The starting design was an 85-residue helical minibinder modelled against glutaredoxin, a small redox protein.

Target sequence: MSDVQEFIRETVTQHPVVLFMKGTAQFPQCGFSGKAIQILKSCGVKKLVTVNVLEDDEVRQGIKEFSSWPTIPQLYVAGEFIGGSDIMNEMNESGELKTLLEQSGATA

Starting design: GEYEELAREAREYKDIDDVAALILQFYERKYKDDPEIRRLVRREIFRLMERLEDEYDEDELDEAESIRIFERMFRRIERLIRRVQ

In silico complex, binder last:
């Protein structure tokens, strides 16, 4: 396992909710990342960890390999890859995302 | 139709990742009931992005480049899907 793959694994397992995104929660740099942040806020997430992939090209490429998912953003809950902005939106509309986040303890 | 609408939207993106996200969003929605096709599309996008990142400055596309990348990815994926159907 490469150093960047180990960093990603440790990050997603040590925090209940991690979003790999373009920009920061305060200043998203891409509409897809901005939408992901809006969805998580609407679900009441309290302890969100974000990783800004624009700051580190190894993480930007490494996260795509880690998940076998080619795009940004990427949401992880309780160490499991959930999806990108698309899947987050669908799960938010159905209520499944909020339920998942509550079960992980991220909204406490 | 759908192609023309996506092509217009692709012009707005200056980043290979975002053009890919647009295309992935379309196929994930279109093939909601076919996880095999969705997996195939993700794999092909991944492969195409690796090649495109060698050819372009991935974060500074002009409109013509964004459209060219969109057309290349869309055409390749459509061909791939037709072969498995």
């Amino acid at each position: 396992m490469s150093d960047v793959q180990e960093f990603i694994r440790e990050t997603v397992t040590q925090h209940p909710v991690v979003l790999f995104m373009k920009g920061t929660a305060q200043f998203p740099q891409c509409g897809f990342s901005g939408k992901a942040i809006q969805i998580l806020k609407s679900c009441g997430v309290k302890k969100l960890v974000t990783v800004n992939v624009l700051e580190d090209d190894e993480v930007r490429q490494g996260i795509k390999e880690f998940s076998s998912w080619p795009t940004i953003p990427q949401l992880y809950v309780a160490g499991e890859f959930i999806g990108g902005s698309d899947i987050m939106n669908e799960m938010n509309e159905s209520g499944e995302l909020k339920t998942l986040l509550e079960q992980s303890g991220a909204t406490a | 139709g759908e192609y023309e609408e996506l092509a217009r939207e692709a012009r707005e993106y200056k980043d290979i990742d975002d053009v890919a996200a647009l295309i992935l969003q379309f196929y994930e929605r279109k093939y909601k009931d076919d996880p095999e096709i969705r997996r195939l599309v993700r794999r092909e996008i991944f492969r195409l992005m690796e090649r495109l990142e060698d050819e372009y400055d991935e974060d500074e596309l002009d409109e013509a480049e964004s459209i060219r990348i969109f057309e290349r990815m869309f055409r390749r994926i459509e061909r791939l899907i037709r072969r498995v159907q």

The binder met the target with helices 2 and 3 and nearby loops. Its Asp15, Asp17, Asp18, Glu58 and Asp59 formed salt bridges with a basic patch made of target Lys22, Arg60 and Lys64. Binder Leu24, Arg42, Ile45, Phe46 and Met49 gathered around the target loop bearing Trp69 and Pro70. Binder Tyr13 and Ala21 lay against target Phe32, and binder Gln25 against target Asp86. All structures and binding outcomes here were computed, and none was checked by experiment.

## Trial 1: D17E

With D17E in helix 2, predicted binding was stronger, and this variant became the working design. Binder Asp17 already formed salt bridges with target Lys22, Arg60 and Lys64. Glutamate kept them and also rested against Arg60 and Lys64. Its extra methylene probably let the same negative charge settle more comfortably into the basic patch.

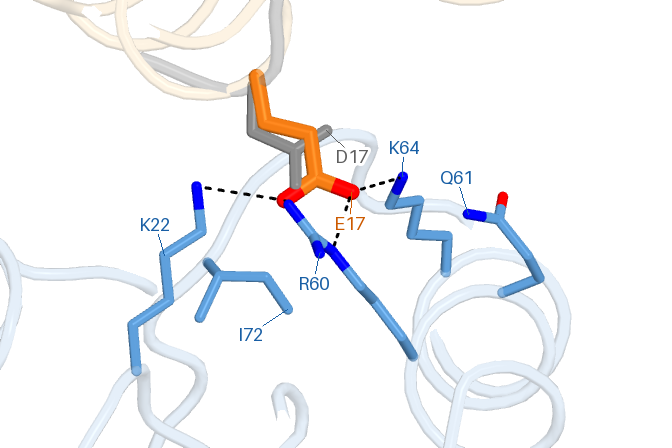
D17E beside target Lys22, Arg60 and Lys64, with the old side chain in gray, the new one in orange and target residues in blue. In every panel, a dashed line is a polar contact in that particular model; only those that persist from model to model count as bonds in the text.

## Trial 2: M49Q

M49Q in helix 3 left predicted binding about the same and was not kept. In the working design, binder Met49 only grazed target Lys64 and Pro70. Glutamine made hydrogen bonds to Lys64 and the Pro70 backbone, but these may only have repaid the cost of drawing its amide out of water.

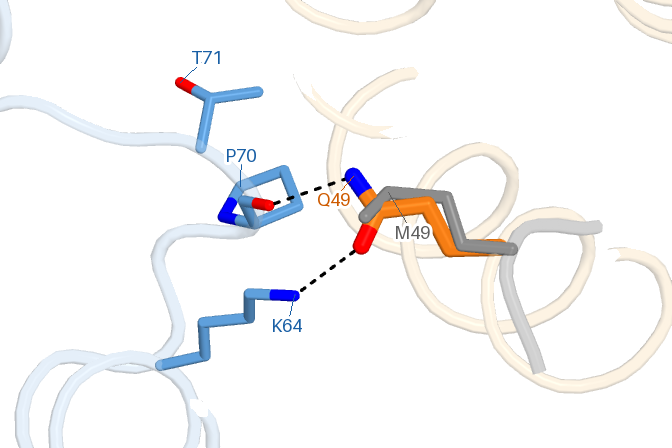
M49Q with target Lys64, Pro70 and Thr71.

## Trial 3: D18F

The helix 2 substitution D18F was expected to hurt binding severely and was discarded. Binder Asp18 had paired with target Lys22, whereas the variant could not be placed reliably on the target. Lost charge, the bulk of the ring or both could have been responsible.

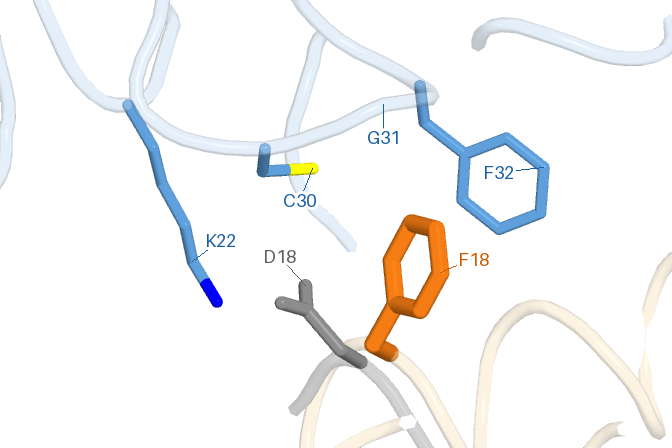
D18F with target Lys22, Cys30 and Phe32.

## Trial 4: D15S

D15S, in the loop before helix 2, performed on a par with the working design in silico and was set aside. Binder Asp15 had formed salt bridges with target Lys22 and Arg60. Serine held Lys22 through a hydrogen bond, while binder Glu58 picked up Arg60, which together may have made up for the missing carboxylate.

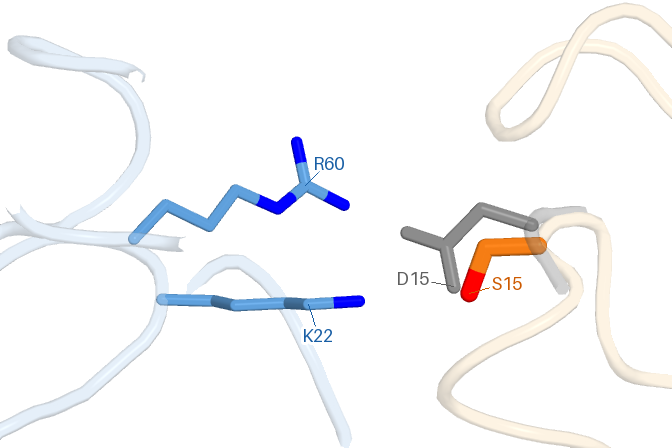
D15S with target Lys22 and Arg60.

## Trial 5: F46E

Predicted binding was much weaker with F46E in helix 3, so phenylalanine stayed. The ring of binder Phe46 had spread across target Lys64, Ser68, Trp69 and Pro70, while glutamate merely brushed Pro70. The salt bridge from binder Arg29 to target Asp86 also disappeared. A charged group that favors water seemed a poor replacement for a broad packing surface, even with a lysine nearby.

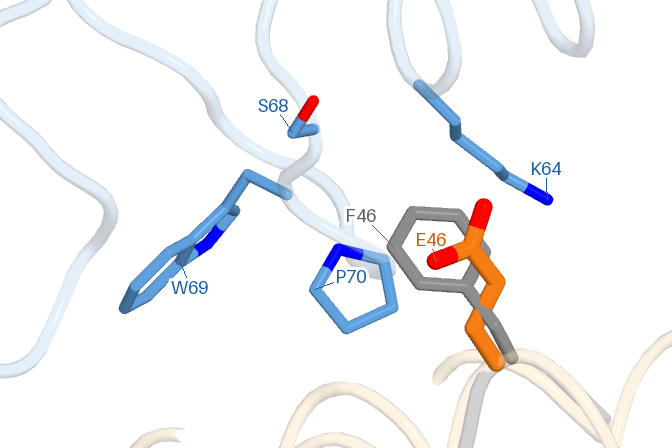
F46E with target Lys64, Ser68, Trp69 and Pro70.

## Trial 6: R42Q

R42Q in helix 3 underperformed in silico and was dropped. Both arginine and glutamine lay against target Trp69, but glutamine's shorter hydrocarbon stem may have covered the ring less well. Elsewhere, binder Glu17 lost its packing against target Lys64. Binder Glu58 gained polar contacts with target Arg60 and Gln61 but approached the like-charged target Asp57, so the cause need not have been local.

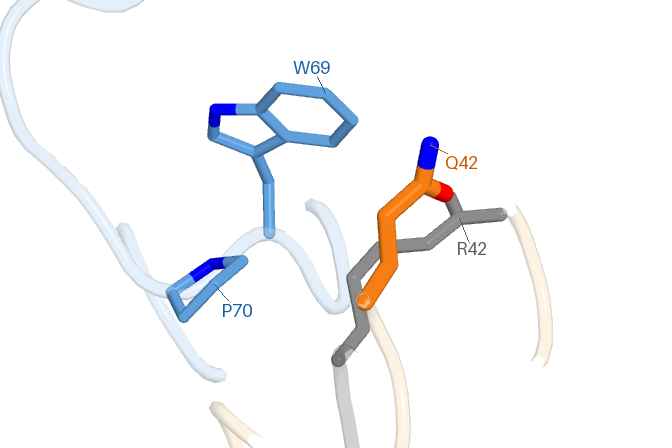
R42Q with target Trp69 and Pro70.

## Trial 7: R42I

At the same position, R42I outperformed the working design in silico and was carried forward alongside D17E. Where arginine had touched target Trp69, isoleucine fitted against both Trp69 and Pro70. Taken with the glutamine result, this suggested that the site rewarded nonpolar contact with these rings and did not need a positive charge.

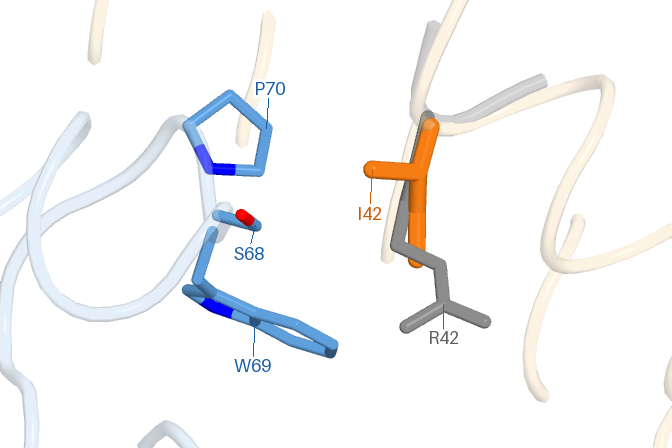
R42I with target Ser68, Trp69 and Pro70.

## Trial 8: F46T

F46T in helix 3 weakened predicted binding and was not adopted. Threonine scarcely reached target Pro70 and gave up the ring's contacts with Lys64, Ser68 and Trp69, probably because it was too small. Binder Leu24 also left Pro70, although binder Met49 settled against it. New salt bridges, from binder Arg38 to target Glu90 and binder Glu53 to target Lys64, did not make up the difference.

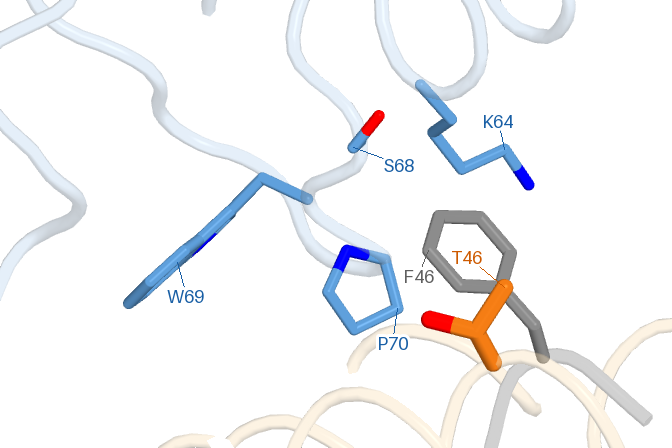
F46T with target Lys64, Ser68, Trp69 and Pro70.

## Trial 9: Q25G+E53A+A64G

Q25G+E53A+A64G, in helices 2, 3 and 4 respectively, was expected to help binding, and all three substitutions entered the working design. Binder Gln25 had rested on target Asp86, which glycine hardly touched. Binder Ala53 lacked glutamate's faint contact with target Lys64, and binder position 64 had no lasting target contact in either form. These contacts did not explain the gain, and no single substitution could be credited.

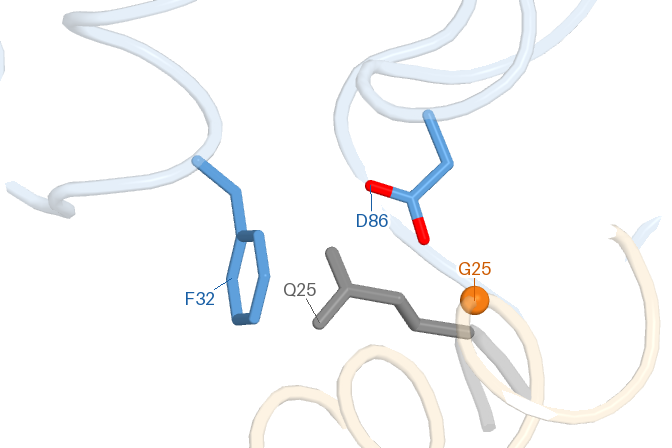
Q25G with target Phe32 and Asp86.

## Trial 10: I81V

Predicted binding was essentially unchanged by I81V in helix 4, and isoleucine was retained. Neither side chain engaged the target consistently, so trimming a carbon here probably had little bearing on the interface.

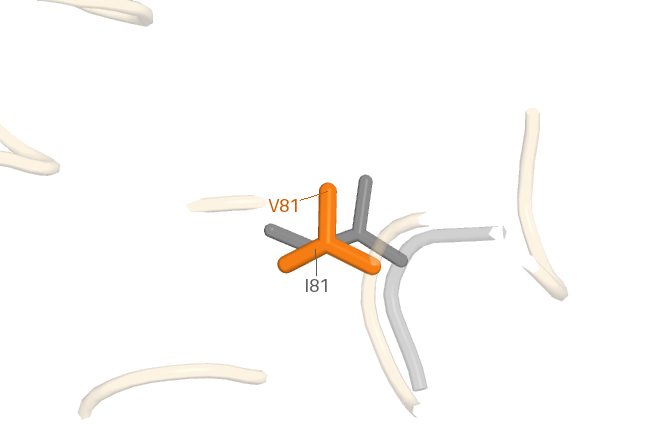
I81V, with no target residue near enough to be drawn.

## Trial 11: A21T

With A21T in helix 2, the binder underperformed in silico, and alanine stayed. Both residues sat against target Phe32 and Thr71, but the surroundings shifted. Binder Leu24, Glu28 and Arg29 lost their contacts with target Pro70, Trp69 and Asp86 respectively, and binder Asp33 neared the like-charged target Glu90. Binder Glu17 and Ala20 did gain packing, on target Ile72 and Pro70. The branched threonine may have nudged the helix into a less favorable position in this sequence.

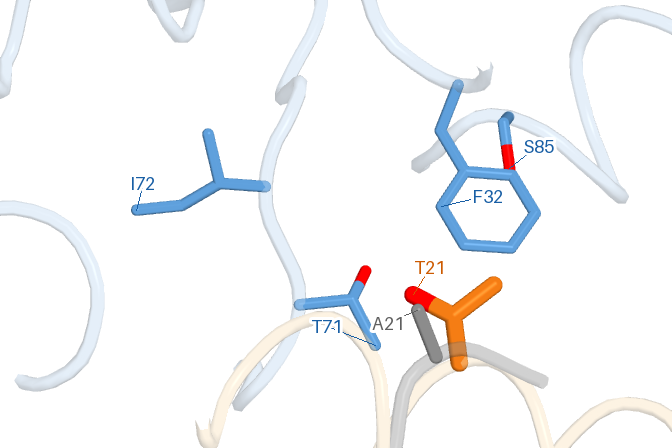
A21T with target Phe32, Thr71, Ile72 and Ser85.

## Trial 12: E17A

E17A in helix 2 made predicted binding far weaker and was rejected. Binder Glu17 had bridged target Lys22, Arg60 and Lys64, and with alanine no dependable bound arrangement emerged. Alanine has neither the reach nor the charge to engage that patch, which suggested that Glu17 served as an anchor.

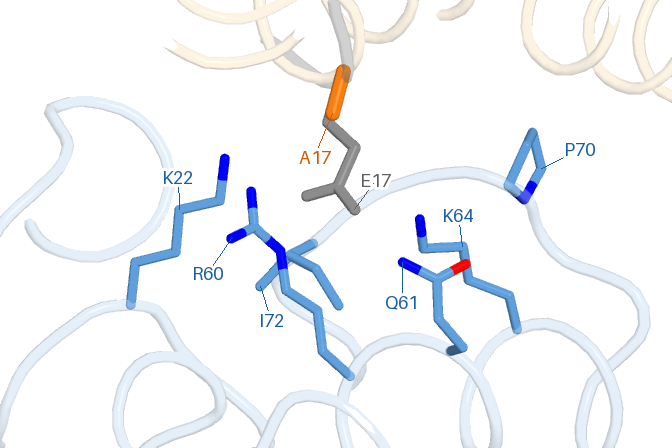
E17A laid onto the earlier design's pose, with target Lys22, Arg60 and Lys64.

## Trial 13: R29K

R29K in helix 2 was expected neither to help nor to hurt, and the working design stood. Binder Arg29 had formed a salt bridge with target Asp86, while lysine found no regular partner. Binder Met49 gained contact with target Pro70, so the bridge was either of modest value or readily compensated.

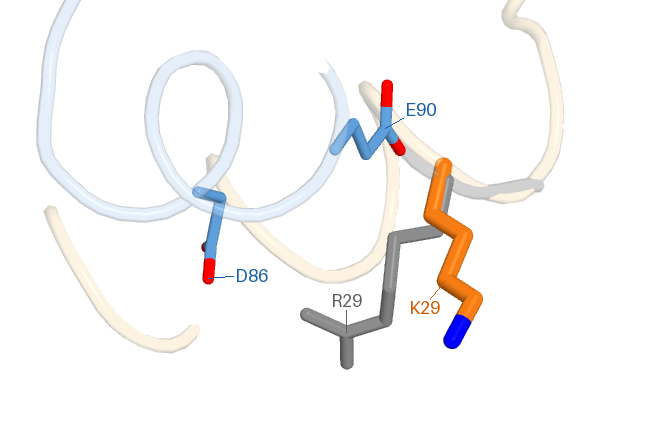
R29K with target Asp86 and Glu90.

## Trial 14: F26Y

The helix 2 variant F26Y roughly matched the working design in silico and was not kept. Binder Phe26 made no persistent contact with the target, and tyrosine's added hydroxyl created none.

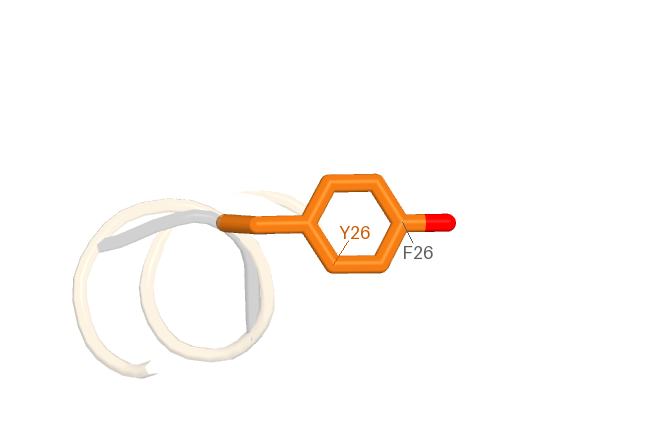
F26Y, with no target residue within drawing distance.

## Trial 15: F46H

Predicted binding was weaker after F46H in helix 3, and phenylalanine again remained. Histidine preserved packing with target Ser68, Trp69 and Pro70 and added hydrogen bonds to the Ser68 and Trp69 backbone, but lost target Lys64. Binder Met49 also met Pro70. As with glutamate and threonine, a smaller, more polar side chain apparently could not replace the hydrophobic face of phenylalanine.

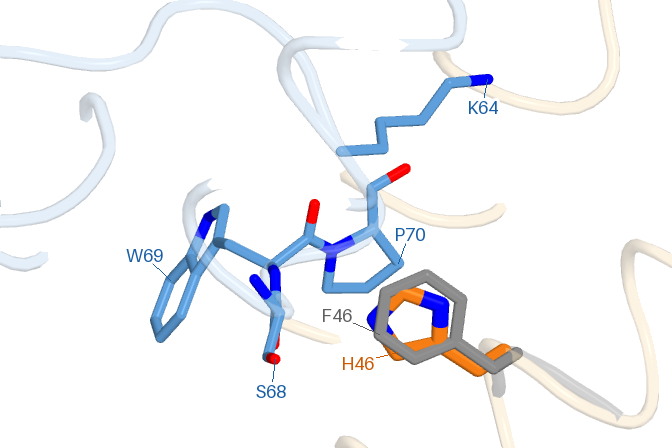
F46H with target Lys64, Ser68, Trp69 and Pro70.

## Trial 16: Y13M+A21T+K32R

Y13M+A21T+K32R, spanning helix 2 and its flanking loops, left predicted binding about level and was not carried forward. Binder Met13 took over tyrosine's contact with target Phe32, and binder Thr21 kept alanine's contacts with target Phe32 and Thr71. Binder Lys32 had only skimmed target Glu90, whereas arginine lay against it and formed a salt bridge. Binder Met49 gained packing with target Pro70. Since A21T alone had underperformed, one or both companions probably offset its cost.

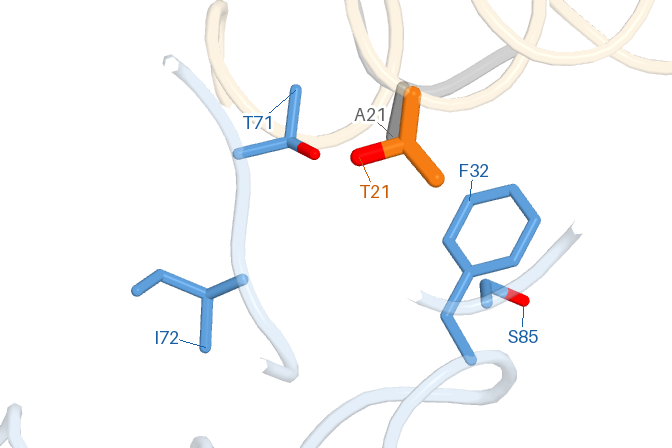
A21T from the combined variant, with target Phe32, Thr71, Ile72 and Ser85.

## Trial 17: E17Q

E17Q in helix 2 underperformed by a wide margin in silico and was discarded. Binder Glu17 had paired with target Lys22, Arg60 and Lys64, but the glutamine variant had no trustworthy placement. Because glutamine is nearly the same size yet neutral, the result pointed to negative charge as the key property here.

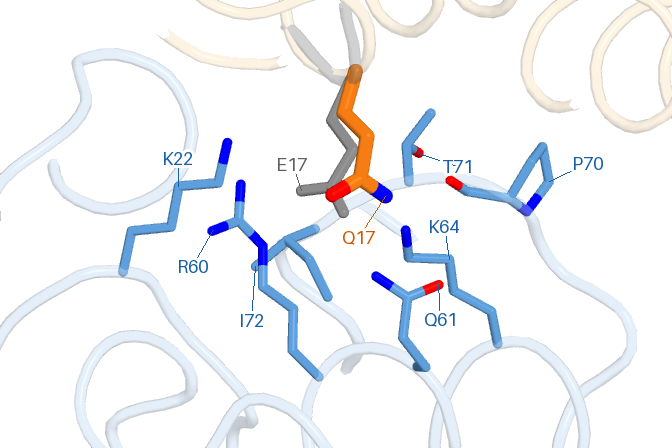
E17Q laid onto the earlier design's pose, with target Lys22, Arg60 and Lys64.

## Trial 18: D15A

The loop substitution D15A was expected to hurt binding greatly, so aspartate was retained. Binder Asp15 had engaged target Lys22 and Arg60, and with alanine the binder's position became uncertain. Serine had been tolerated, which implied that this site needed a polar partner for the basic patch, though not necessarily a charged one.

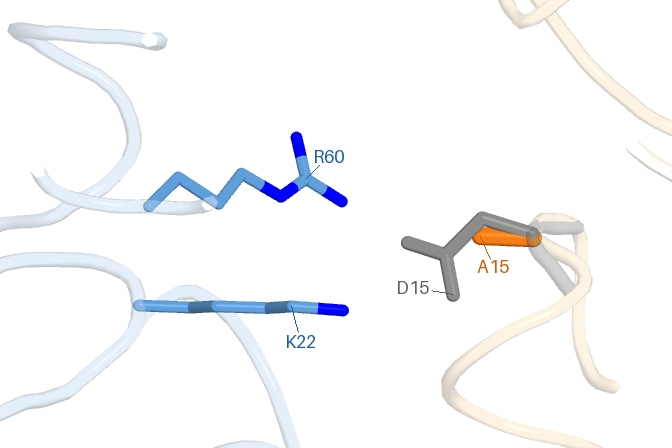
D15A laid onto the earlier design's pose, with target Lys22 and Arg60.

## Trial 19: D18H+R29Y+M49Y

Predicted binding was far weaker with D18H+R29Y+M49Y, in helices 2 and 3, and the set was dropped. Binder Asp18 and Arg29 had paired with target Lys22 and Asp86 respectively, while binder Met49 lightly touched target Lys64 and Pro70. The variant yielded no reliable complex. Losing Asp18 was a plausible cause given D18F, but either tyrosine could also have contributed.

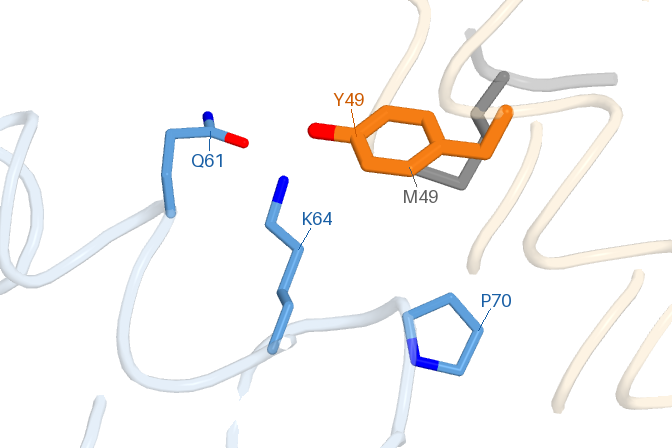
M49Y laid onto the earlier design's pose, with target Gln61, Lys64 and Pro70.

## The resulting design

The best design overall carried D17E+Q25G+R42I+E53A+A64G. Its predicted binding was much stronger than that of the starting design, and its interface was modelled with confidence.

Final sequence: GEYEELAREAREYKDIEDVAALILGFYERKYKDDPEIRRLVIREIFRLMERLADEYDEDELDEGESIRIFERMFRRIERLIRRVQ

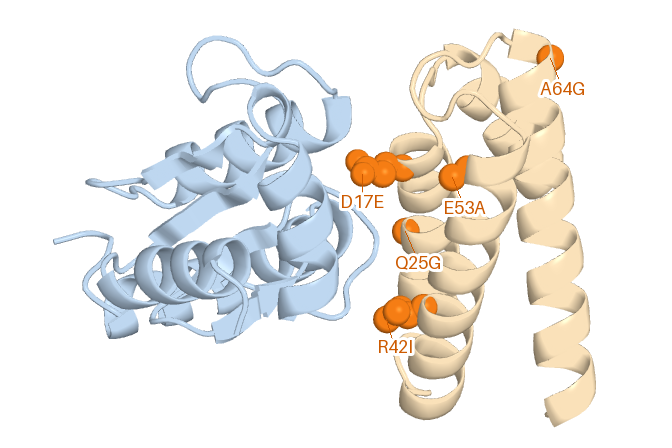
The whole final complex, with the target in pale blue, the binder in pale orange and side chains that differ from the start as orange spheres.

Opposite target Lys22, Arg60 and Lys64, the predictions favored an acidic cluster. Binder position 17 called for a negative charge, with glutamate preferred to aspartate. Position 15 accepted aspartate or serine but not alanine, and both variants that replaced Asp18 fared very poorly.

Over target Trp69 and Pro70, they favored hydrophobic packing from binder Ile42 and Phe46, with Leu24 and Ile45 alongside. Against target Phe32 and Thr71, alanine at binder position 21 was preferred to threonine as a lone substitution. Q25G+E53A+A64G was favored as a set, for reasons that remained unclear, while the single substitutions at binder positions 26, 29, 49 and 81 made little difference.

By these predictions, a binder for this surface should keep both the acidic cluster and the hydrophobic patch. It should avoid neutralizing position 17, putting a ring in place of Asp18, removing the polar group at 15, placing glutamine at 42, or trading Phe46 for a smaller, more polar residue, even one that adds hydrogen bonds.